Reading a nanobody interface, one mutant at a time

The starting design is a 112-residue nanobody that sits against the strands and a neighbouring helix of its target, a DNA-binding protein from Bacilli.

Target sequence: MMLLPIRSRVLHFIATEKSAHITEVMAGLEADYGSERQFTRANFVEHLLSLKENGLIDEESHLMTEEGDLQIVYAINDEGINTINKYLPKKWRLNG

Starting nanobody: EVQLVESGGGLVQAGGSLRLSCVASGITISDAVMAWYRQPPGNERDWVATISDRYINYADSVKGRFTVSRDNAKNTLYLQMNSLEPEDTATYYCWDYYREIWGQGTLVTVSS

Predicted structure:
């Protein structure tokens, strides 16, 4: 199977969308990963935090849902793009 | 192991001021996305303000009257509340976005 590990796919998804919040990330990855035991909001929070702590995405802004839940909007940065182009398989690299 | 403890609530007259504190343990507050929420009596929790190293945002109802800040040396989040109105009466909670941890809350009562 040509799927990336979920965390790498999260990085790639944010890079292609330029920015995204967790609901968008999970929705975008559901078709490929939704049956996996790891496909949970809690695990996606951990993925996003790890990517941010490693300097690959930035916390750009937030929005509030109608339920009053805060969701951070993450943006791709140059180091995130460099990481994709350096380490991901050729088919996943960005034309940059 | 992560714990948030609010304090500073009390009774204050309309037009008055109050500063709330939220002492964090188990996390480093300078690396966190922290928020204040409030729950008016008989109502749902409402977002008040968010602070991170990249941005600070406020609900429209408190803009210009409330200021969120933090003291990284004390690992403490603050909410300075000025020009208080009876509608600000609520239990105030601090909240850590990534850990999804709430404090136990501190009651603010604003009398007319």
């Amino acid at each position: 199977m040509m799927l990336l590990p979920i965390r790498s796919r999260v990085l790639h998804f944010i890079a292609t969308e330029k920015s995204a919040h967790i609901t968008e990330v999970m929705a975008g990855l559901e078709a490929d990963y939704g049956s996996e035991r790891q496909f949970t909001r809690a695990n996606f929070v951990e993925h996003l935090l790890s990517l941010k702590e490693n300097g690959l995405i930035d916390e750009e802004s937030h929005l509030m849902t109608e339920e009053g839940d805060l969701q951070i909007v993450y943006a791709i940065n140059d180091e995130g793009i460099n990481t994709i182009n350096k380490y991901l398989p050729k088919k996943w690299r960005l034309n940059g | 192991e992560v714990q948030l403890v609010e304090s500073g609530g009390g009774l204050v007259q309309a037009g008055g001021s109050l500063r709330l504190s939220c002492v964090a343990s188990g996390i480093t507050i300078s690396d966190a996305v922290m928020a204040w929420y409030r729950q008016p009596p008989g109502n749902e929790r409402d977002w008040v303000a968010t602070i991170s190293d990249r941005y600070i945002n406020y609900a429209d109802s408190v803009k210009g009257r409330f200021t969120v800040s933090r003291d990284n040396a004390k690992n403490t989040l603050y909410l300075q509340m000025n020009s208080l109105e009876p509608e600000d009466t609520a239990t105030y909670y601090c909240w850590d976005y990534y850990r999804e941890i709430w404090g136990q809350g501190t009651l603010v009562t604003v009398s007319s």

Every structure and effect on binding here is computed, not measured. Numbering is sequential along each chain rather than by an antibody scheme.

In the binder's CDR2, Arg54 forms a salt bridge with target Asp58, and Tyr55 lies along the target strand from Glu59 to His62. In CDR3, Trp95 and Tyr97 rest on target Leu70, Tyr98 reaches the target helix, and Glu100 pairs with target Arg41. CDR1 and framework residue Trp47 add further contacts. Mutations are always in the binder, and each mutant is compared with the reference, the best design so far.

Q: Should T50N be expected to bind worse than the reference?

A: No, it is predicted to bind about equally well, and the reference stays. Binder Thr50 rests against target His62 and Leu70. The mutant cannot be placed reliably, so whether asparagine does likewise is unknown.

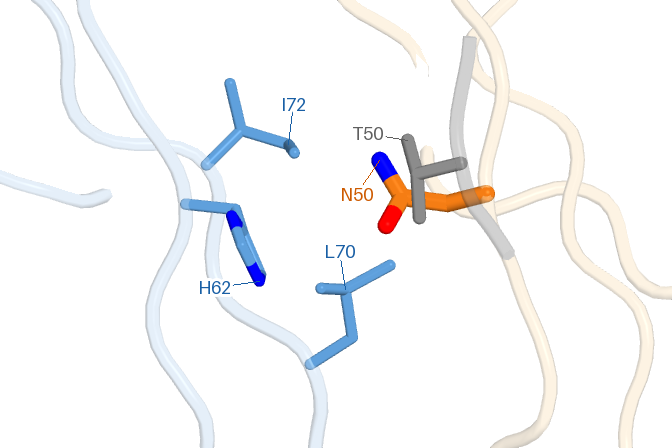
T50N near target His62, Leu70 and Ile72, with the old side chain gray, the new one orange and target residues blue. Each close-up shows one of several predicted models, with close polar atoms joined by dashes; the text goes by what most predictions agree on, which may be fewer bonds.

Q: Do N57L, Y98R and E100V make the modelled binder stickier?

A: No, it is predicted to be less sticky. In the reference, Asn57 touches target His62, Tyr98 hydrogen-bonds to target Glu59 and Tyr74, and Glu100 pairs with target Arg41. Losing polar partners may be the cost, but the mutant's pose is uncertain and no single mutation can be blamed.

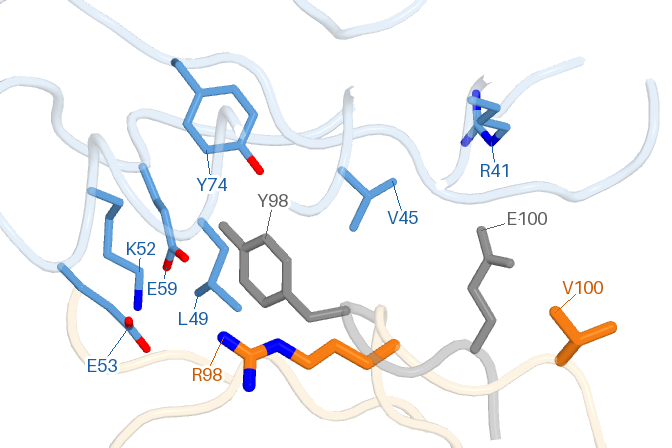
Y98R and E100V laid onto the earlier pose, near target Arg41, Glu59 and Tyr74.

Q: What is the predicted effect of Y55F on complex formation?

A: It is predicted to be favoured, and Y55F joins the reference. Phenylalanine covers the same target stretch, Glu59 to His62, suggesting that the ring does the work and the hydroxyl is dispensable. Elsewhere, binder Thr50 gains a hydrogen bond to target His62, while binder Tyr98 leaves target Ile72.

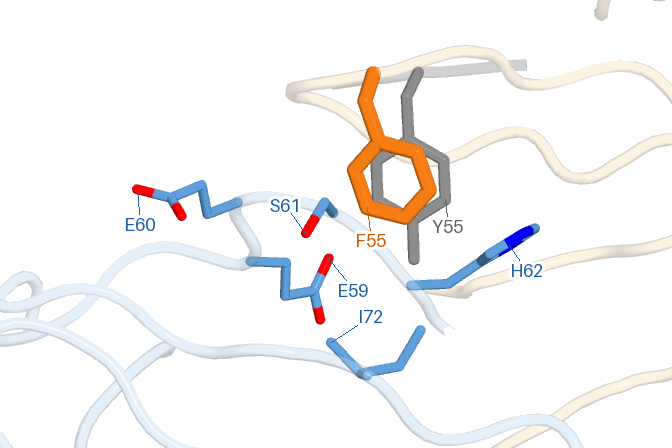
Y55F beside target Glu59, Glu60, Ser61 and His62.

Q: Would V33R hurt the binder's predicted grip?

A: Yes, it is expected to weaken binding greatly. Val33 in CDR1 makes a hydrophobic contact with target Ile72. The mutant has no dependable pose, but a long, charged arginine probably fits poorly in valine's place.

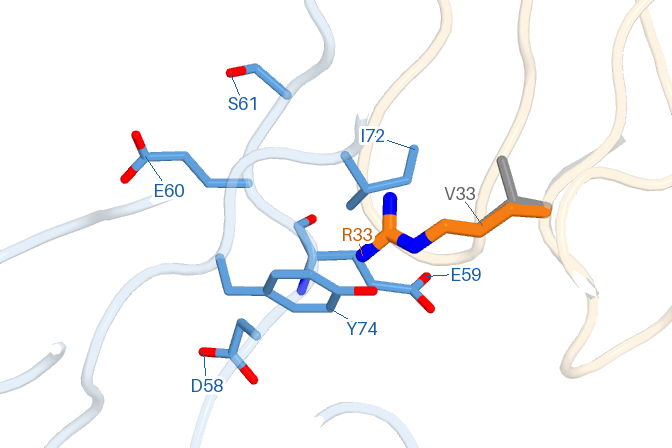
V33R laid onto the earlier pose, near target Glu59, Ile72 and Tyr74.

Q: Is computed binding impaired by D31Q, Y97F and Y98L?

A: Yes, it is predicted to be impaired. Binder Asp31 only grazes target Lys52, but Tyr97 hydrogen-bonds to the target's Ile72 backbone, and Tyr98 to its Glu59 and Tyr74. Phenylalanine and leucine side chains cannot make those bonds, a plausible cause, though the new arrangement is unresolved.

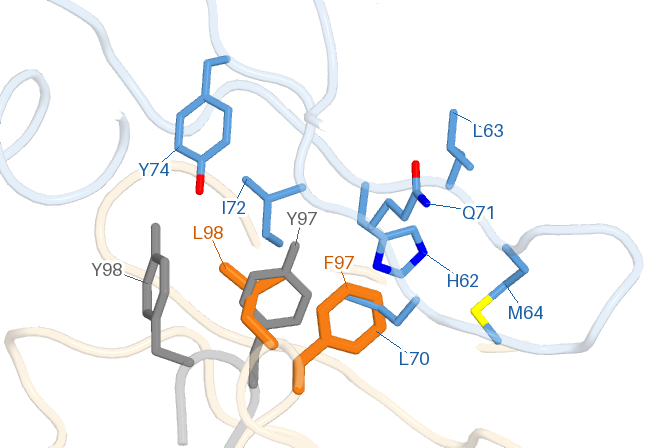
Y97F and Y98L laid onto the earlier pose, near target Leu70, Ile72 and Tyr74.

Q: Is it true that S52G would leave predicted binding unaffected?

A: Yes, it is essentially unaffected in the model, and the mutation is not kept. Ser52 in CDR2 merely brushes target Glu59, and glycine makes no lasting contact. The hydrogen bond to target His62 passes from binder Thr50 to Asn57.

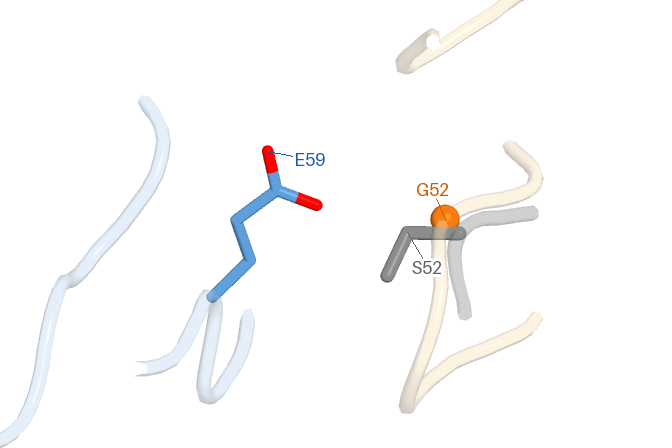
S52G beside target Glu59.

Q: Should the R54K, Y97F and Y98S mutant be expected to bind worse than the reference?

A: Yes, it is predicted to be far worse. Lysine keeps the positive charge that faces target Asp58, but position 97 loses its hydroxyl and position 98 loses the ring that meets target Val45 and Leu49. With no trustworthy pose, these possible costs cannot be separated.

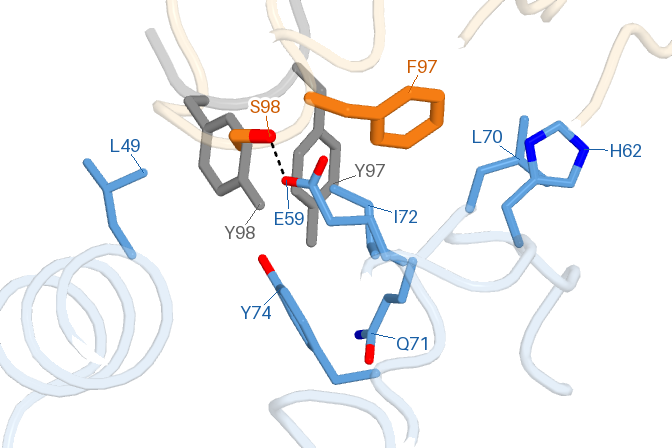
Y97F and Y98S near target Leu49, Glu59, Ile72 and Tyr74.

Q: Does D53P make the modelled binder stickier?

A: Yes, it is predicted to be stickier, and D53P is carried forward. Asp53 in CDR2 lightly touches target Lys52 and Glu59, while proline just grazes Glu59. The gain may come from removing a negative charge near that glutamate or from stiffening the loop. Binder Asn57 also replaces Thr50 in hydrogen-bonding to target His62.

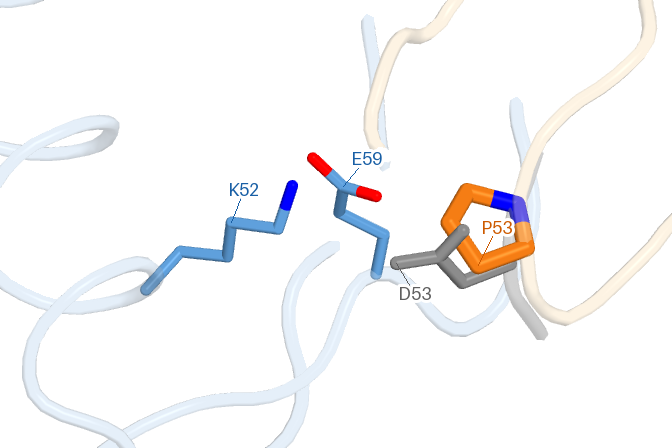
D53P near target Lys52 and Glu59.

Q: What is the predicted effect of D31R, R54A and Y97A on complex formation?

A: It is predicted to be strongly disfavoured. Alanines can supply neither the salt bridge to target Asp58 nor the ring lying along target Leu70 to Ile72. Arg31 may also repel target Lys52, which binder Asp31 holds through its backbone. No reliable pose confirms these inferences.

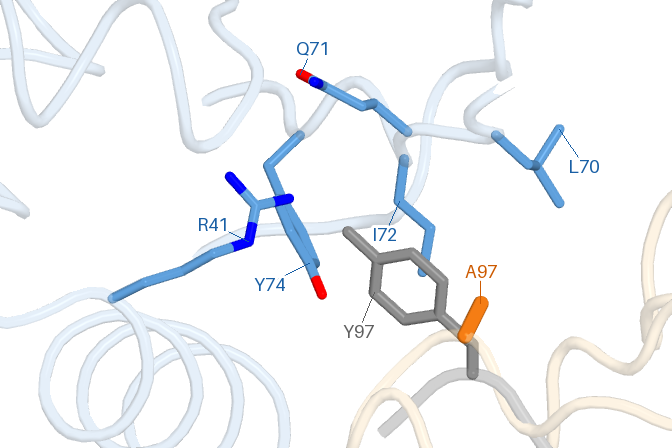
Y97A near target Leu70, Gln71 and Ile72.

Q: Would F55H hurt the binder's predicted grip?

A: Yes, computed binding weakens sharply. Binder Phe55 lies along target Glu59 to His62. The histidine mutant's position is uncertain, but a smaller, more polar ring may cover that strand less well, even though the target residues are themselves polar.

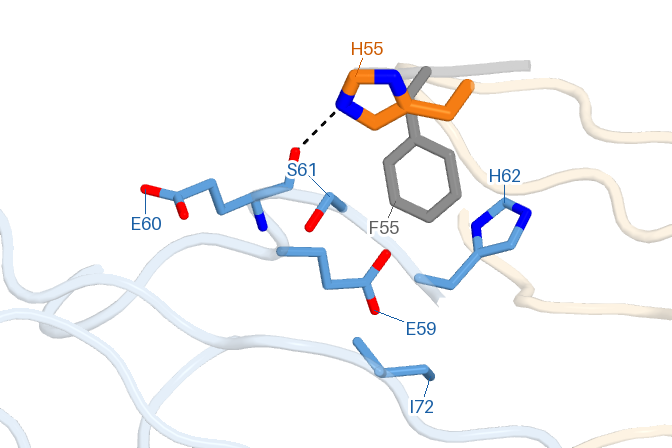
F55H beside target Glu59, Glu60, Ser61 and His62.

Q: Is computed binding impaired by D31G, V33I and Y98D?

A: Yes, the predicted impairment is severe. Binder Gly31 only skims target Lys52, while Ile33 keeps target Ile72 and adds Glu59. Binder Asp98 touches target Val45 and makes a backbone hydrogen bond to target Arg41, but loses the tyrosine's contact with target Leu49 and its bonds to Glu59 and Tyr74. That loss is a likely cause, though it is not isolated.

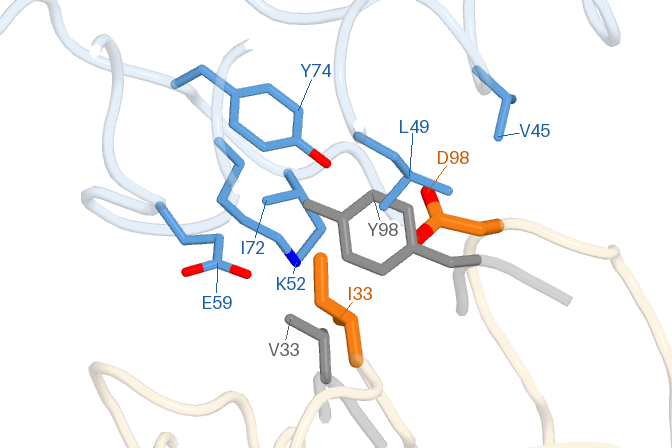
Y98D and V33I near target Val45, Leu49, Glu59, Ile72 and Tyr74.

Q: Is it true that Y97F alone would leave predicted binding unaffected?

A: No, it is expected to drop steeply. The ring still rests on target Leu70, Gln71 and Ile72, but the hydrogen bond to the Ile72 backbone is gone. Unlike the hydroxyl at binder position 55, this one appears essential. A new bond from binder Arg54 to the target's Glu59 backbone does not compensate.

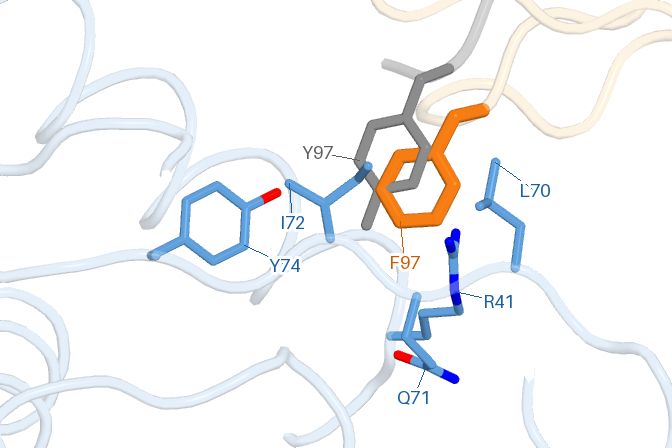
Y97F beside target Leu70, Gln71 and Ile72.

Q: Should R54Y be expected to bind worse than the reference?

A: Yes, the prediction is much worse. Binder Arg54 forms a salt bridge with target Asp58, whereas the neutral tyrosine leans on target Glu59. Packing apparently cannot replace the charge pair. Binder Trp95 also loses touch with target Leu70.

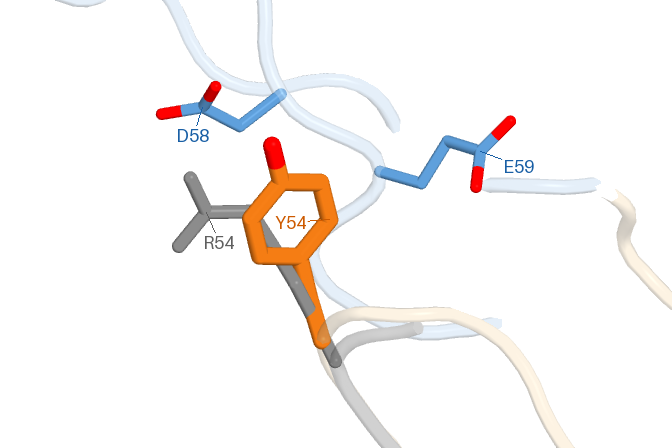
R54Y near target Asp58 and Glu59.

Q: Does W95I make the modelled binder stickier?

A: No, it is predicted to be far less sticky. Trp95 in CDR3 sits against target Leu70, and the mutant finds no convincing pose. Isoleucine is hydrophobic too, but may be too small to stand in.

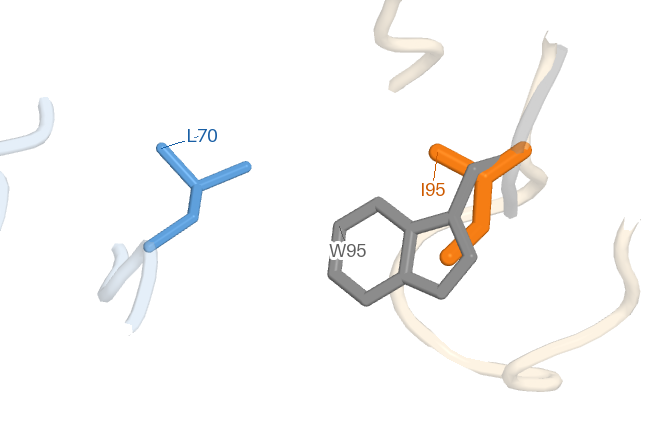
W95I beside target Leu70.

Q: What is the predicted effect of W95M on complex formation?

A: It is predicted to be strongly disfavoured, again without a settled pose. Flexible methionine fails as branched isoleucine does, suggesting that the broad ring matters, either for meeting target Leu70 or for supporting CDR3.

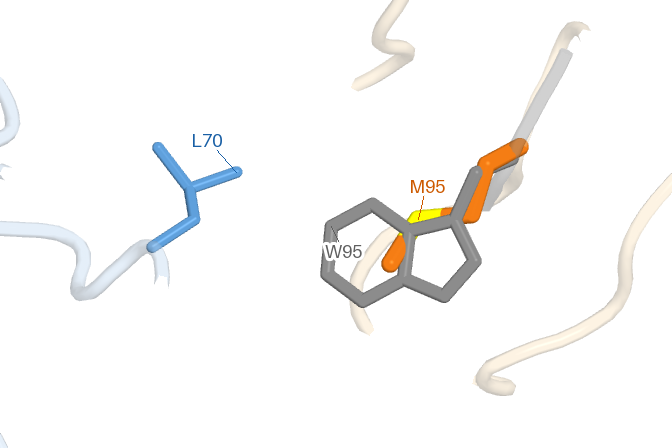
W95M beside target Leu70.

Q: Would F55W, Y98M and E100D hurt the binder's predicted grip?

A: Yes, a large weakening is expected. Together they enlarge the ring on the target strand, remove the hydroxyl that bonds to target Glu59 and Tyr74, and shorten the acid facing target Arg41. Any could contribute, and the resulting contacts are unknown.

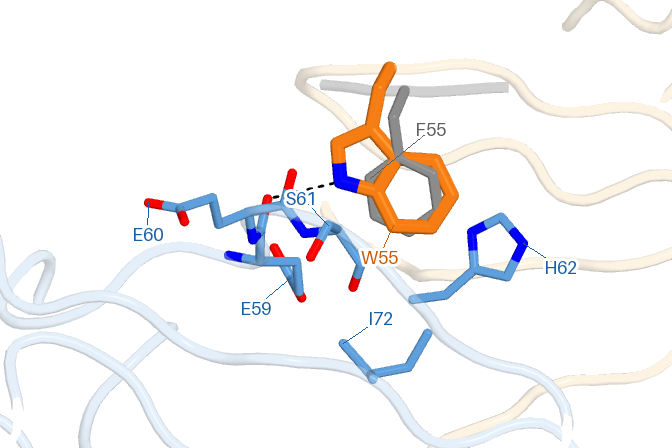
F55W beside target Glu59, Glu60, Ser61 and His62.

Q: Is computed binding impaired by D31G, S52T and E100S?

A: Not at all; it is predicted to be greatly enhanced, and all three enter the reference. Binder Gly31 keeps the backbone hydrogen bond to target Lys52. Binder Thr52, with its extra methyl group, settles against target Glu59, as Val33 now does too. Binder Ser100 gives up the salt bridge to target Arg41.

Closer packing around target Glu59 may help, but no mutation can take sole credit. Binder Trp95 also leaves target Leu70, hinting that its value lies in shaping the loop.

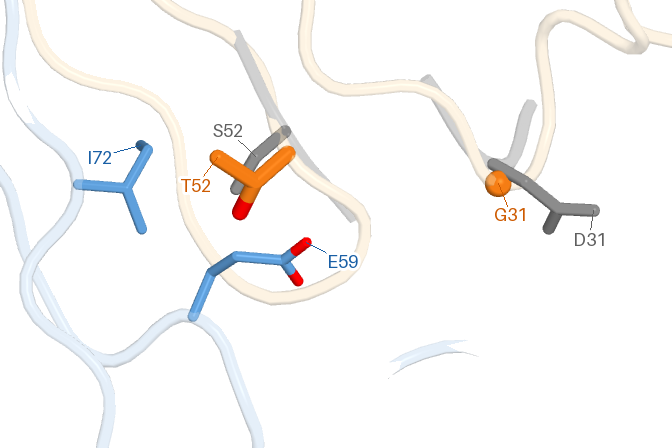
D31G and S52T near target Glu59 and Ile72.

Q: Is it true that N57Q would leave predicted binding unaffected?

A: No, it is expected to drop. Asn57 in CDR2 hydrogen-bonds to target His62. Glutamine still touches that histidine but loses the bond, probably because its extra carbon misplaces the amide. Binder Phe55 loses contact with the same histidine.

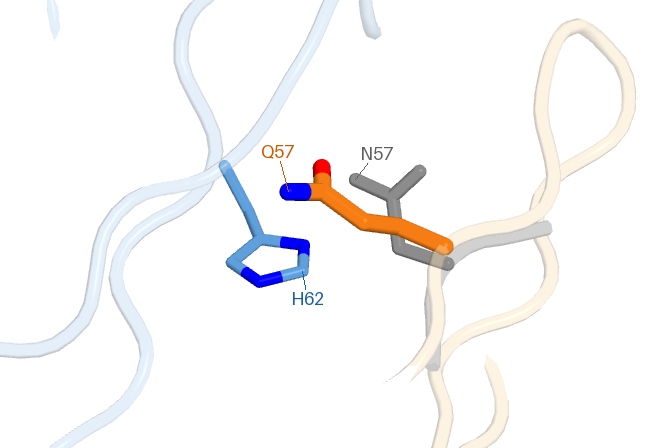
N57Q beside target His62.

The best design overall carries D31G, S52T, D53P, Y55F and E100S. It is predicted to bind far better than the start, with a confidently modelled interface.

Final nanobody: EVQLVESGGGLVQAGGSLRLSCVASGITISGAVMAWYRQPPGNERDWVATITPRFINYADSVKGRFTVSRDNAKNTLYLQMNSLEPEDTATYYCWDYYRSIWGQGTLVTVSS

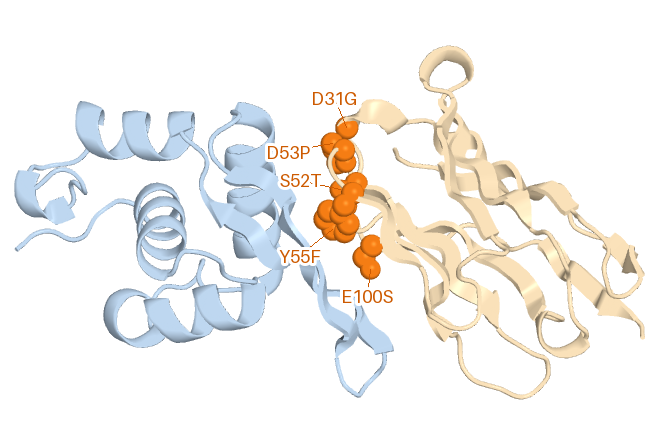
The final complex, with the target pale blue, the binder pale orange and side chains that differ from the start as orange spheres.

For this target, the predictions favour a binder with arginine at 54 to pair with target Asp58, phenylalanine at 55 to cover the adjoining strand, and asparagine at 57 to bond to target His62. In CDR3 they favour tryptophan at 95 and tyrosine at 97, whose hydroxyl reaches the target's Ile72 backbone. Binder Tyr98, bonded to target Glu59 and Tyr74, also looks worth keeping, although it is only replaced alongside other mutations.

Around this core, the predictions favour a compact hydrophobic residue at binder position 33, proline over aspartate at 53, and Gly31, Thr52 and Ser100 as a set. They argue against arginine at 33, histidine at 55, a longer amide at 57, smaller side chains at 95, and removing the charge at 54 or the hydroxyl at 97.